# Substitutions in a minibinder against bacterial RNA pyrophosphohydrolase

Target sequence: MPVRNSAKALVLHDGKILVNRCVSRFGDYYALPGGGQDEGETLTEAVRRELLEETGHLVTPVRLSGVYERICQNREGGLSHKVYFVFLCRLDDQEQLVPTEQDRFQVGMEWVDVKELRRKNLFPRAIRDNLPGLIGFGETLFLGSEREK

Starting binder sequence: EIAWDLLEIALKNSKELSKLLDKGKSDDEKQAELIKFMKEKGESDEHIKVIKDKAFAKYFVPLLKFIIASGGKSV

All structures and binding effects described here are computed, not measured.

## Round 1: Leu69

With leucine in place of Ala69, in the binder's helix 4, predicted binding stays about level. Both side chains only graze the target's Arg90, so the extra bulk finds little to rest against. The starting design remains the baseline.

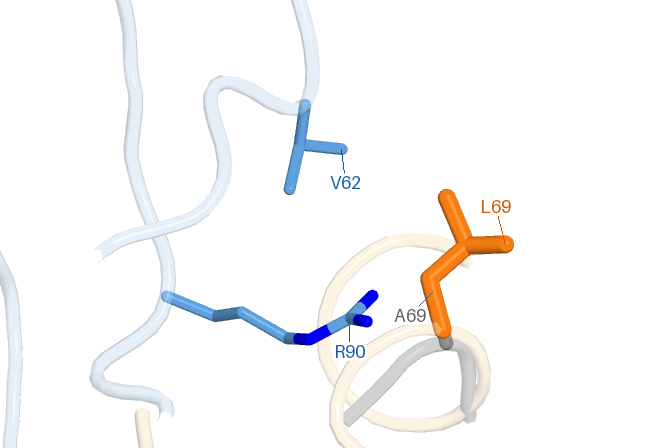
Leucine in place of Ala69 near Val62 and Arg90, with the old side chain gray, the new one orange and target residues blue. The close-ups each come from a single predicted structure, whose polar contacts are dashed; only those that persist from model to model count as bonds in the text.

## Round 2: Phe7, Phe59 and Leu66

The predicted effect of phenylalanine in place of both Leu7 and Tyr59, plus leucine in place of Phe66, is a reduction in binding. The variant cannot be placed reliably and is set aside. In the baseline, Leu7 lies against the target's Val114, Pro132 and Ile135, Tyr59 hydrogen-bonds to the Pro132 backbone, and Phe66 covers a patch around Leu12 and Leu88. Disturbing any of these could be responsible.

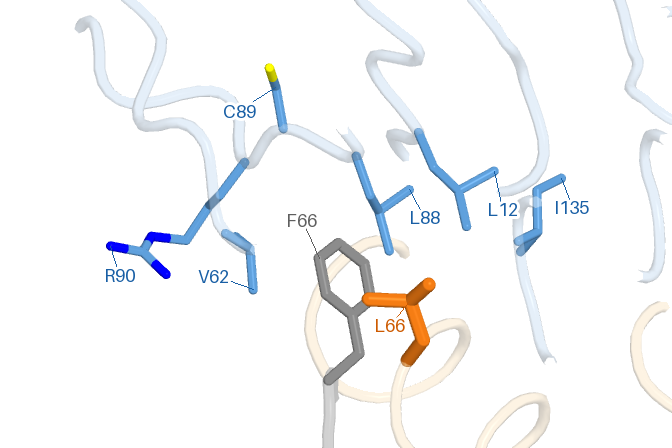
Leucine in place of Phe66, with the target's Leu12, Val62, Leu88, Cys89, Arg90 and Ile135.

## Round 3: Ser1, Lys55 and Gly62

Given serine in place of Glu1, lysine in place of Ala55 and glycine in place of Pro62, the model expects greatly improved binding. Ser1 makes a backbone hydrogen bond to the target's Arg118, which Glu1 hardly reached. On helix 4, Lys55 gains contact with the target's Phe137, while Gly62 gives up proline's packing on Phe137 and Gly138.

Elsewhere, the binder's Glu8 switches its salt bridge from Lys115 to Arg118, Phe66 trades the target's Val62 for Ile135, and Ser70 gains a backbone hydrogen bond to His13. Tyr59 loses its hydrogen bond. Removing a proline may let the helix settle differently, but no substitution can be credited alone. All three enter the baseline.

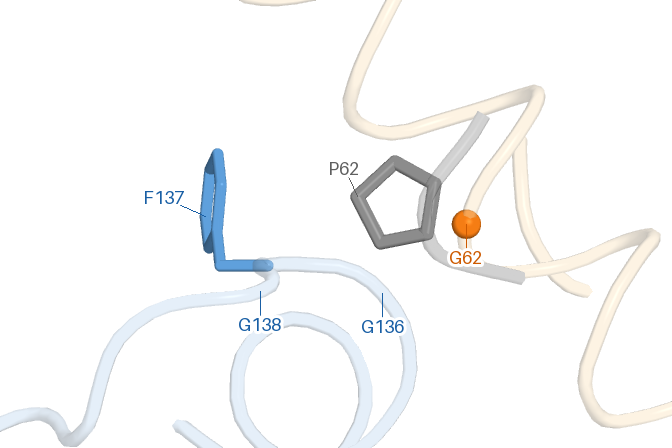
Glycine in place of Pro62, beside the target's Gly136, Phe137 and Gly138.

## Round 4: Val3, Leu59 and Arg62

With valine in place of Ala3, leucine in place of Tyr59 and arginine in place of Gly62, predicted affinity comes out behind the baseline. Val3 still touches the target's Pro132, but Leu59 retains only Phe137. Arg62 hydrogen-bonds to the backbone of Gly136 and Gly138, yet brings its positive charge close to the target's Arg63. Although more binder residues gather on Phe137, Ser1, Asp5 and Glu8 all lose their bonds to Arg118. Repulsion and those lost bonds plausibly outweigh the gains.

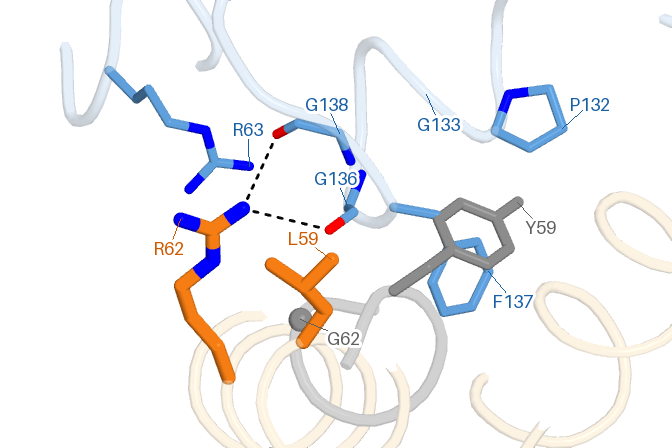
Leucine in place of Tyr59 and arginine in place of Gly62, with the target's Arg63, Pro132 and Gly136 to Gly138.

## Round 5: Ile7, Ala11 and Glu66

Isoleucine in place of Leu7, alanine in place of Leu11 and glutamate in place of Phe66 yield a binder predicted to grip far less firmly. No dependable pose emerges. Both leucines, on helix 1, had rested on the target's Val114, and Phe66 on Leu12, Leu88, Cys89 and Ile135. Putting a charge on that nonpolar patch is probably costly, though the other changes may contribute.

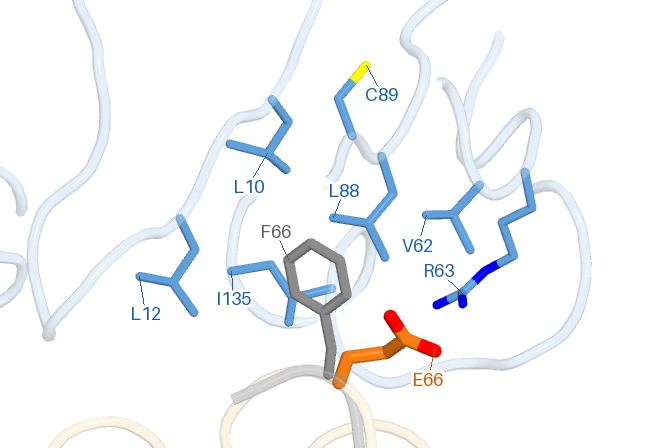
Glutamate in place of Phe66, overlaid on the earlier pose near the target's Leu12, Leu88, Cys89 and Ile135.

## Round 6: Val73

Carrying valine in place of Lys73, the binder is essentially unchanged in predicted binding. Neither residue makes lasting contact with the target from this loop, which likely explains the indifference. The baseline keeps lysine.

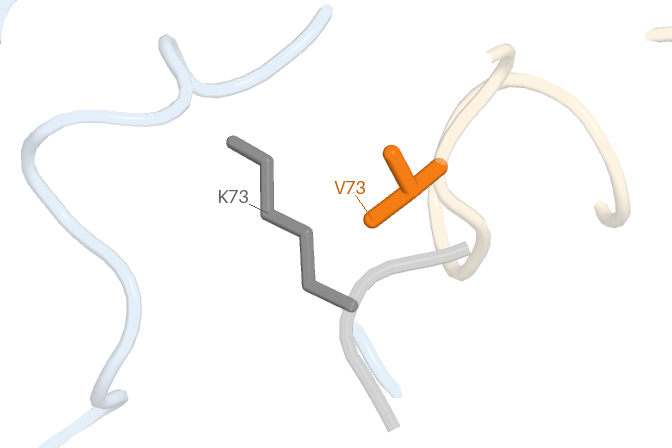
Valine in place of Lys73, with the old binder overlaid on the new pose and no target residue near enough to draw.

## Round 7: Asp4, Tyr7 and Leu66

With aspartate in place of Trp4, tyrosine in place of Leu7 and leucine in place of Phe66, predicted binding drops sharply, and the binder's position becomes uncertain. Trp4, on helix 1, had spanned the target's Val114, Arg118, Leu131 and Pro132. A small, charged aspartate is unlikely to replace that broad ring, but the simultaneous changes at two other nonpolar contacts prevent assigning blame.

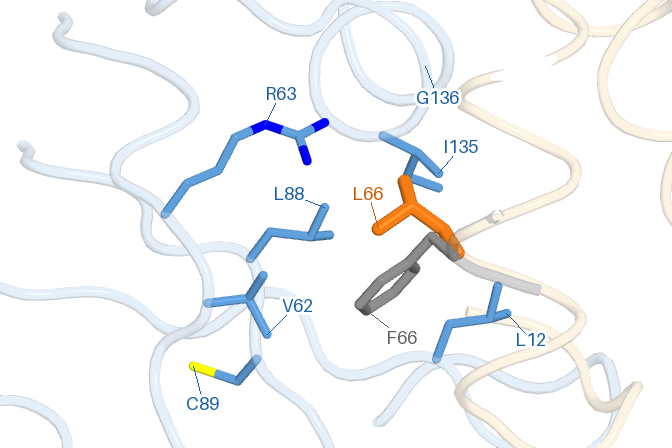
Leucine in place of Phe66, overlaid on the earlier pose near the target's Leu12, Leu88, Cys89 and Ile135.

## Round 8: Ser72

The computed effect of serine in place of Gly72 is roughly neutral. Where glycine had no stable contact, this loop residue now hydrogen-bonds to the target's Asp14, including through backbone. Such bonds may gain little because they replace bonds to water. The substitution is not kept.

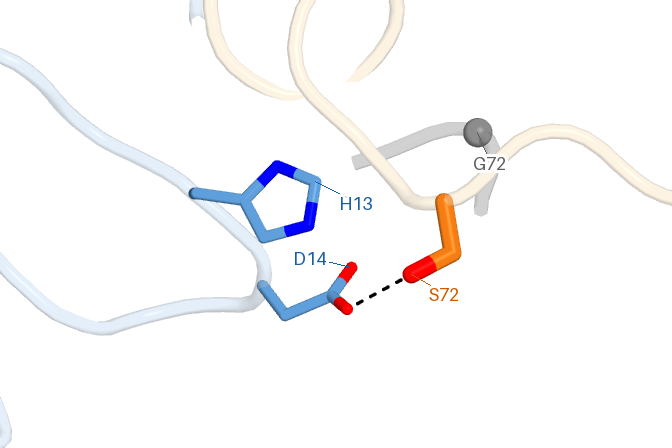
Serine in place of Gly72, beside the target's His13 and Asp14.

## Round 9: Met59

Given methionine in place of Tyr59, the model expects improved binding. Tyrosine lay against the target's Pro132, Gly136 and Phe137, whereas methionine keeps only Gly136 and Phe137, so added contact does not explain the gain. Tyrosine had already lost its hydrogen bond, and a flexible, unbranched side chain may fit here more comfortably. Met59 joins the baseline.

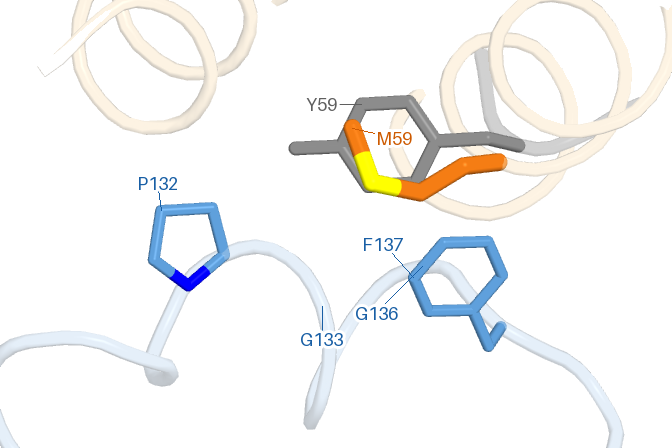
Methionine in place of Tyr59, with the target's Pro132, Gly133, Gly136 and Phe137.

## Round 10: Phe7, Asp8 and Thr67

With phenylalanine in place of Leu7, aspartate in place of Glu8 and threonine in place of Ile67, predicted affinity falls behind the baseline. Phe7 keeps the target's Val114 and Pro132 and adds Ile135, while Thr67, like isoleucine, merely brushes Leu12. Asp8 loses the salt bridge to the target's Arg118 and scarcely reaches Lys115. The shorter acid is a plausible cause, though it is not tested alone.

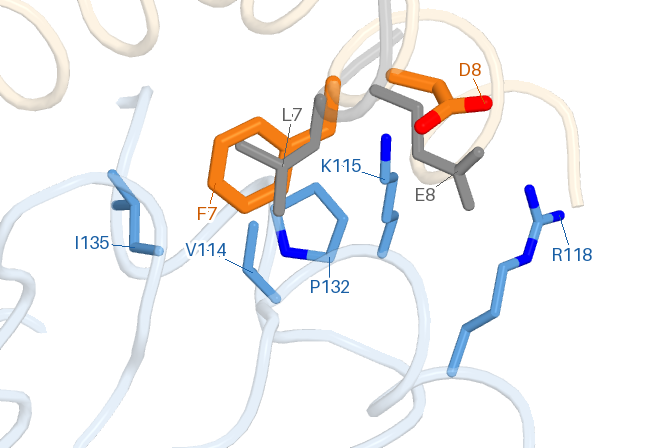
Phenylalanine in place of Leu7 and aspartate in place of Glu8, with the target's Val114, Lys115, Arg118, Pro132 and Ile135.

## Round 11: His4, Val7 and Arg74

Histidine in place of Trp4, valine in place of Leu7 and arginine in place of Ser74 give a binder expected to hold the target much less firmly. Its placement is unreliable. Ser74 had no regular contact, so suspicion falls on the smaller residues in helix 1. They probably cannot cover the target's Val114 and Pro132 as Trp4 and Leu7 do. In the baseline, Trp4 also hydrogen-bonds to the target's Arg128 backbone.

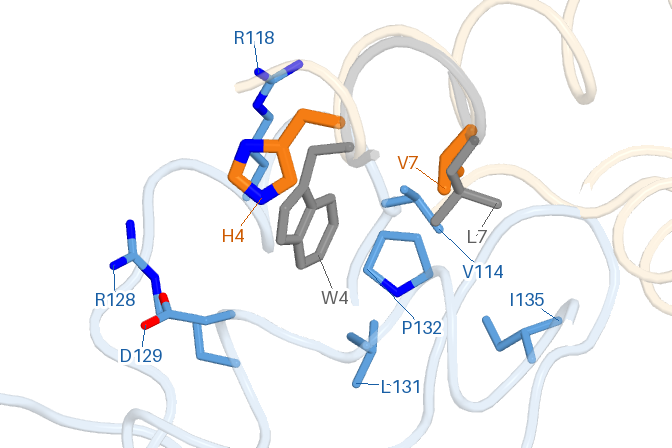
Histidine in place of Trp4 and valine in place of Leu7, overlaid on the earlier pose near the target's Val114, Arg118, Arg128 and Pro132.

## Round 12: Tyr4

Carrying tyrosine in place of Trp4, the binder is severely impaired in predicted binding. Tyrosine keeps the target's Arg118 and Pro132, and the bond to the Arg128 backbone, but loses Val114 and Leu131. The binder shifts, picking up some packing elsewhere while Ser1, Asp5 and Glu8 lose their bonds to Arg118. This lone substitution suggests that aromatic character is not enough, and that tryptophan's larger ring system matters.

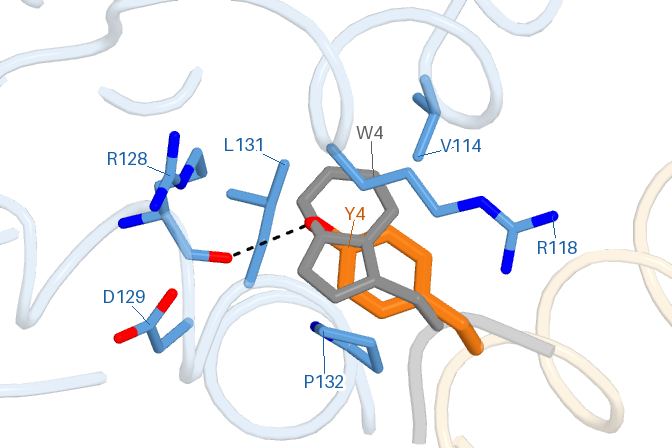
Tyrosine in place of Trp4, with the target's Val114, Arg118, Arg128, Leu131 and Pro132.

## Round 13: Tyr63

With tyrosine in place of Leu63, on helix 4, predicted binding drops steeply. Both residues sit against the target's Pro132, Ile135 and Gly136, so the contacts do not explain the loss. One possibility is that the polar hydroxyl is poorly accommodated in these nonpolar surroundings.

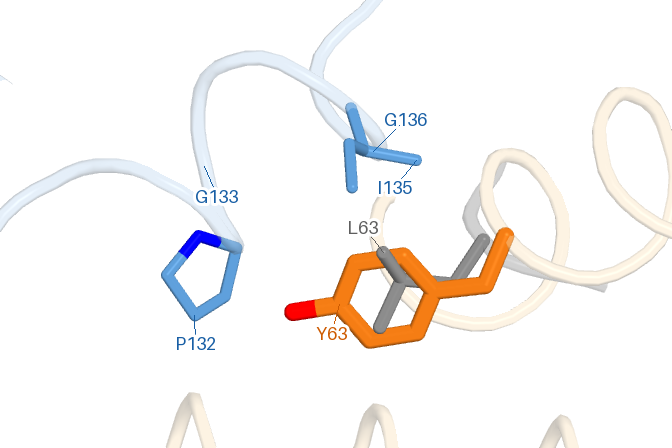
Tyrosine in place of Leu63, with the target's Pro132, Gly133, Ile135 and Gly136.

## Round 14: Ile7

The modelled effect of isoleucine in place of Leu7 is a large reduction in binding. Isoleucine keeps the target's Pro132 but exchanges Val114 for Ile135. The binder moves, and despite new packing elsewhere, Ser1 and Asp5 lose their bonds to the target's Arg118, and Trp4 its bond to Arg128. Since the two side chains are isomers, shape seems decisive: isoleucine branches closer to the backbone.

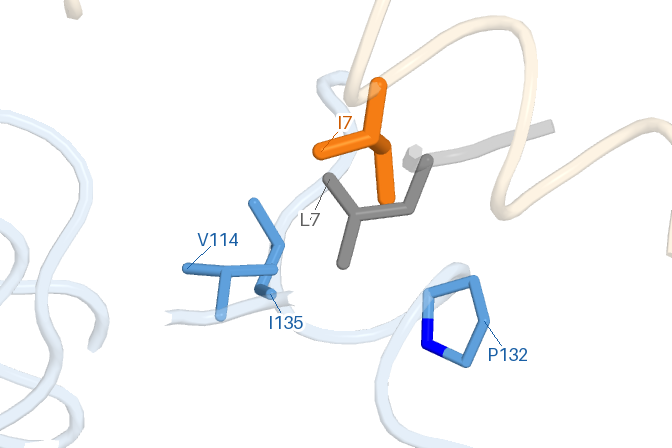
Isoleucine in place of Leu7, with the target's Val114, Pro132 and Ile135.

## Round 15: Lys3, Glu56 and Phe63

Given lysine in place of Ala3, glutamate in place of Phe56 and phenylalanine in place of Leu63, the model expects largely unaltered binding. Lys3 keeps the target's Pro132 and adds Phe137, while Glu56 loses a marginal contact with Phe137. Phe63 retains leucine's partners. This points to the hydroxyl, rather than the ring, as the trouble with Tyr63, although the accompanying substitutions could mask a cost. None is kept.

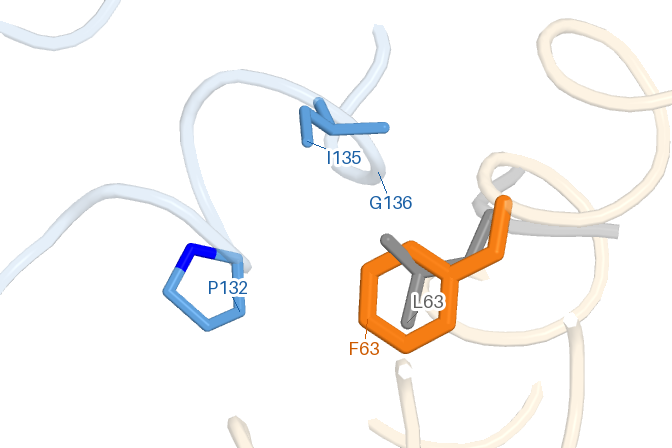
Phenylalanine in place of Leu63, with the target's Pro132, Ile135 and Gly136.

## Round 16: Leu55

With leucine in place of Lys55, predicted affinity comes out about even. Either side chain rests on the target's Phe137, and the binder's Leu7 additionally reaches Ile135. Lysine's hydrocarbon stem, rather than its charge, probably supplies the contact. Lys55 stays in the baseline.

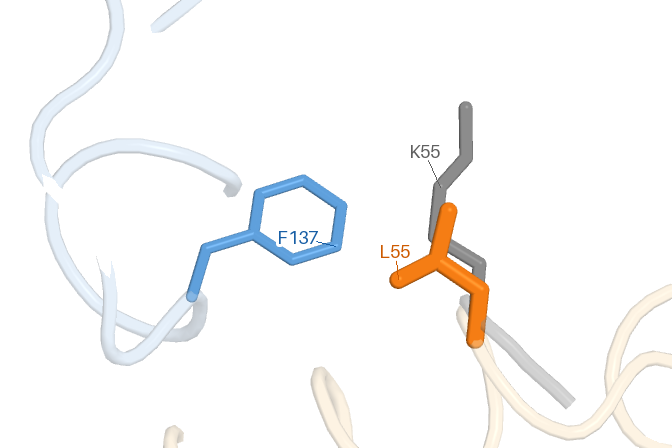
Leucine in place of Lys55, beside the target's Phe137.

## Round 17: Ile4, Trp56 and Leu66

Isoleucine in place of Trp4, tryptophan in place of Phe56 and leucine in place of Phe66 yield a much weaker predicted grip, without a trustworthy pose. Phe56 was peripheral, but Trp4 and Phe66 each covered a nonpolar patch of the target. Shrinking both likely removes too much packing, and isoleucine's side chain cannot hydrogen-bond to the target's Arg128.

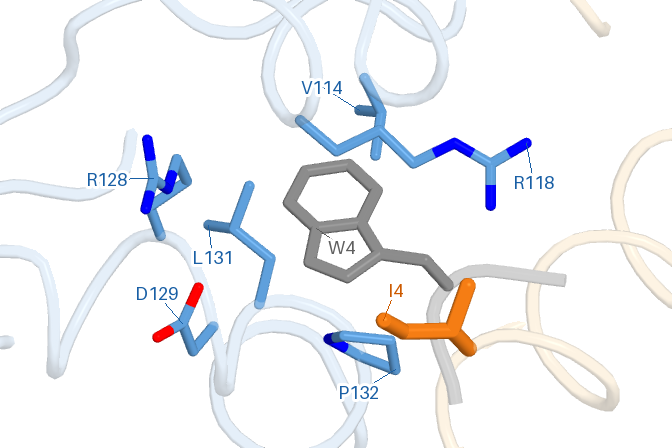
Isoleucine in place of Trp4, with the target's Val114, Arg118, Arg128, Leu131 and Pro132.

## Round 18: Tyr3, Ile4 and Arg8

Carrying tyrosine in place of Ala3, isoleucine in place of Trp4 and arginine in place of Glu8, the binder is strongly impaired in computed binding. No convincing arrangement is found. Besides removing the tryptophan, these changes add bulk beside the target's Pro132 and put a positive charge where glutamate lay against Lys115 and paired with Arg118. Each could contribute.

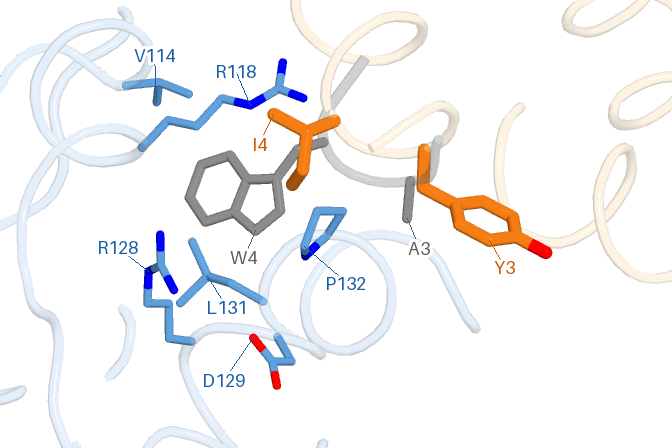
Isoleucine in place of Trp4 and tyrosine in place of Ala3, overlaid on the earlier pose near the target's Val114, Arg118, Leu131 and Pro132.

## The final design

The best design is the baseline from round 9, carrying Ser1, Lys55, Met59 and Gly62. It is predicted to bind far better than the starting design, with a confidently modelled interface.

Final binder sequence: SIAWDLLEIALKNSKELSKLLDKGKSDDEKQAELIKFMKEKGESDEHIKVIKDKKFAKMFVGLLKFIIASGGKSV

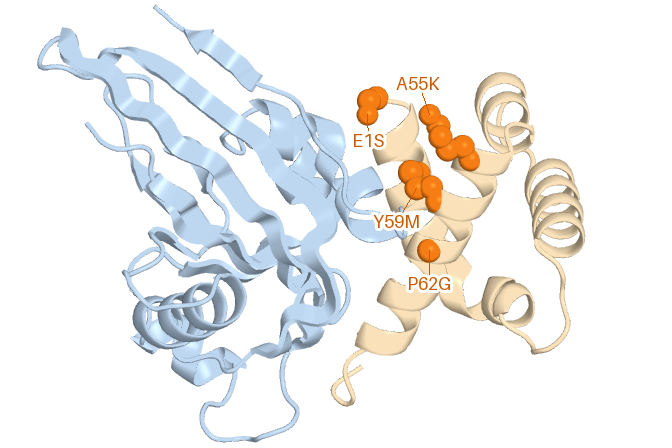
The final complex, with the target pale blue, the binder pale orange and side chains that differ from the start as orange spheres.

## What this target wants from a binder

On helix 1, the predictions favor Trp4 and Leu7 against the target's Val114 and Pro132, with tryptophan also reaching Leu131 and the Arg128 backbone. Even similar replacements, Tyr4 or Ile7, are expected to cost heavily. The binder's Leu11 extends this packing, while Asp5, Glu8 and a backbone bond from Ser1 engage the target's Arg118.

On helix 4, they favor flexible Met59 against the target's Gly136 and Phe137, lysine or leucine at position 55 on Phe137, and a nonpolar residue at 63 over Pro132 and Ile135. Phe66, on the target's Leu12, Leu88 and Ile135, appears worth keeping, as does Gly62, though neither is changed in isolation.

The predictions argue against tyrosine at binder position 63 and, less certainly, against a shortened or positive residue at 8, arginine at 62 or a charge at 66. The substitutions tried at the peripheral positions 69, 72 and 73 make little computed difference.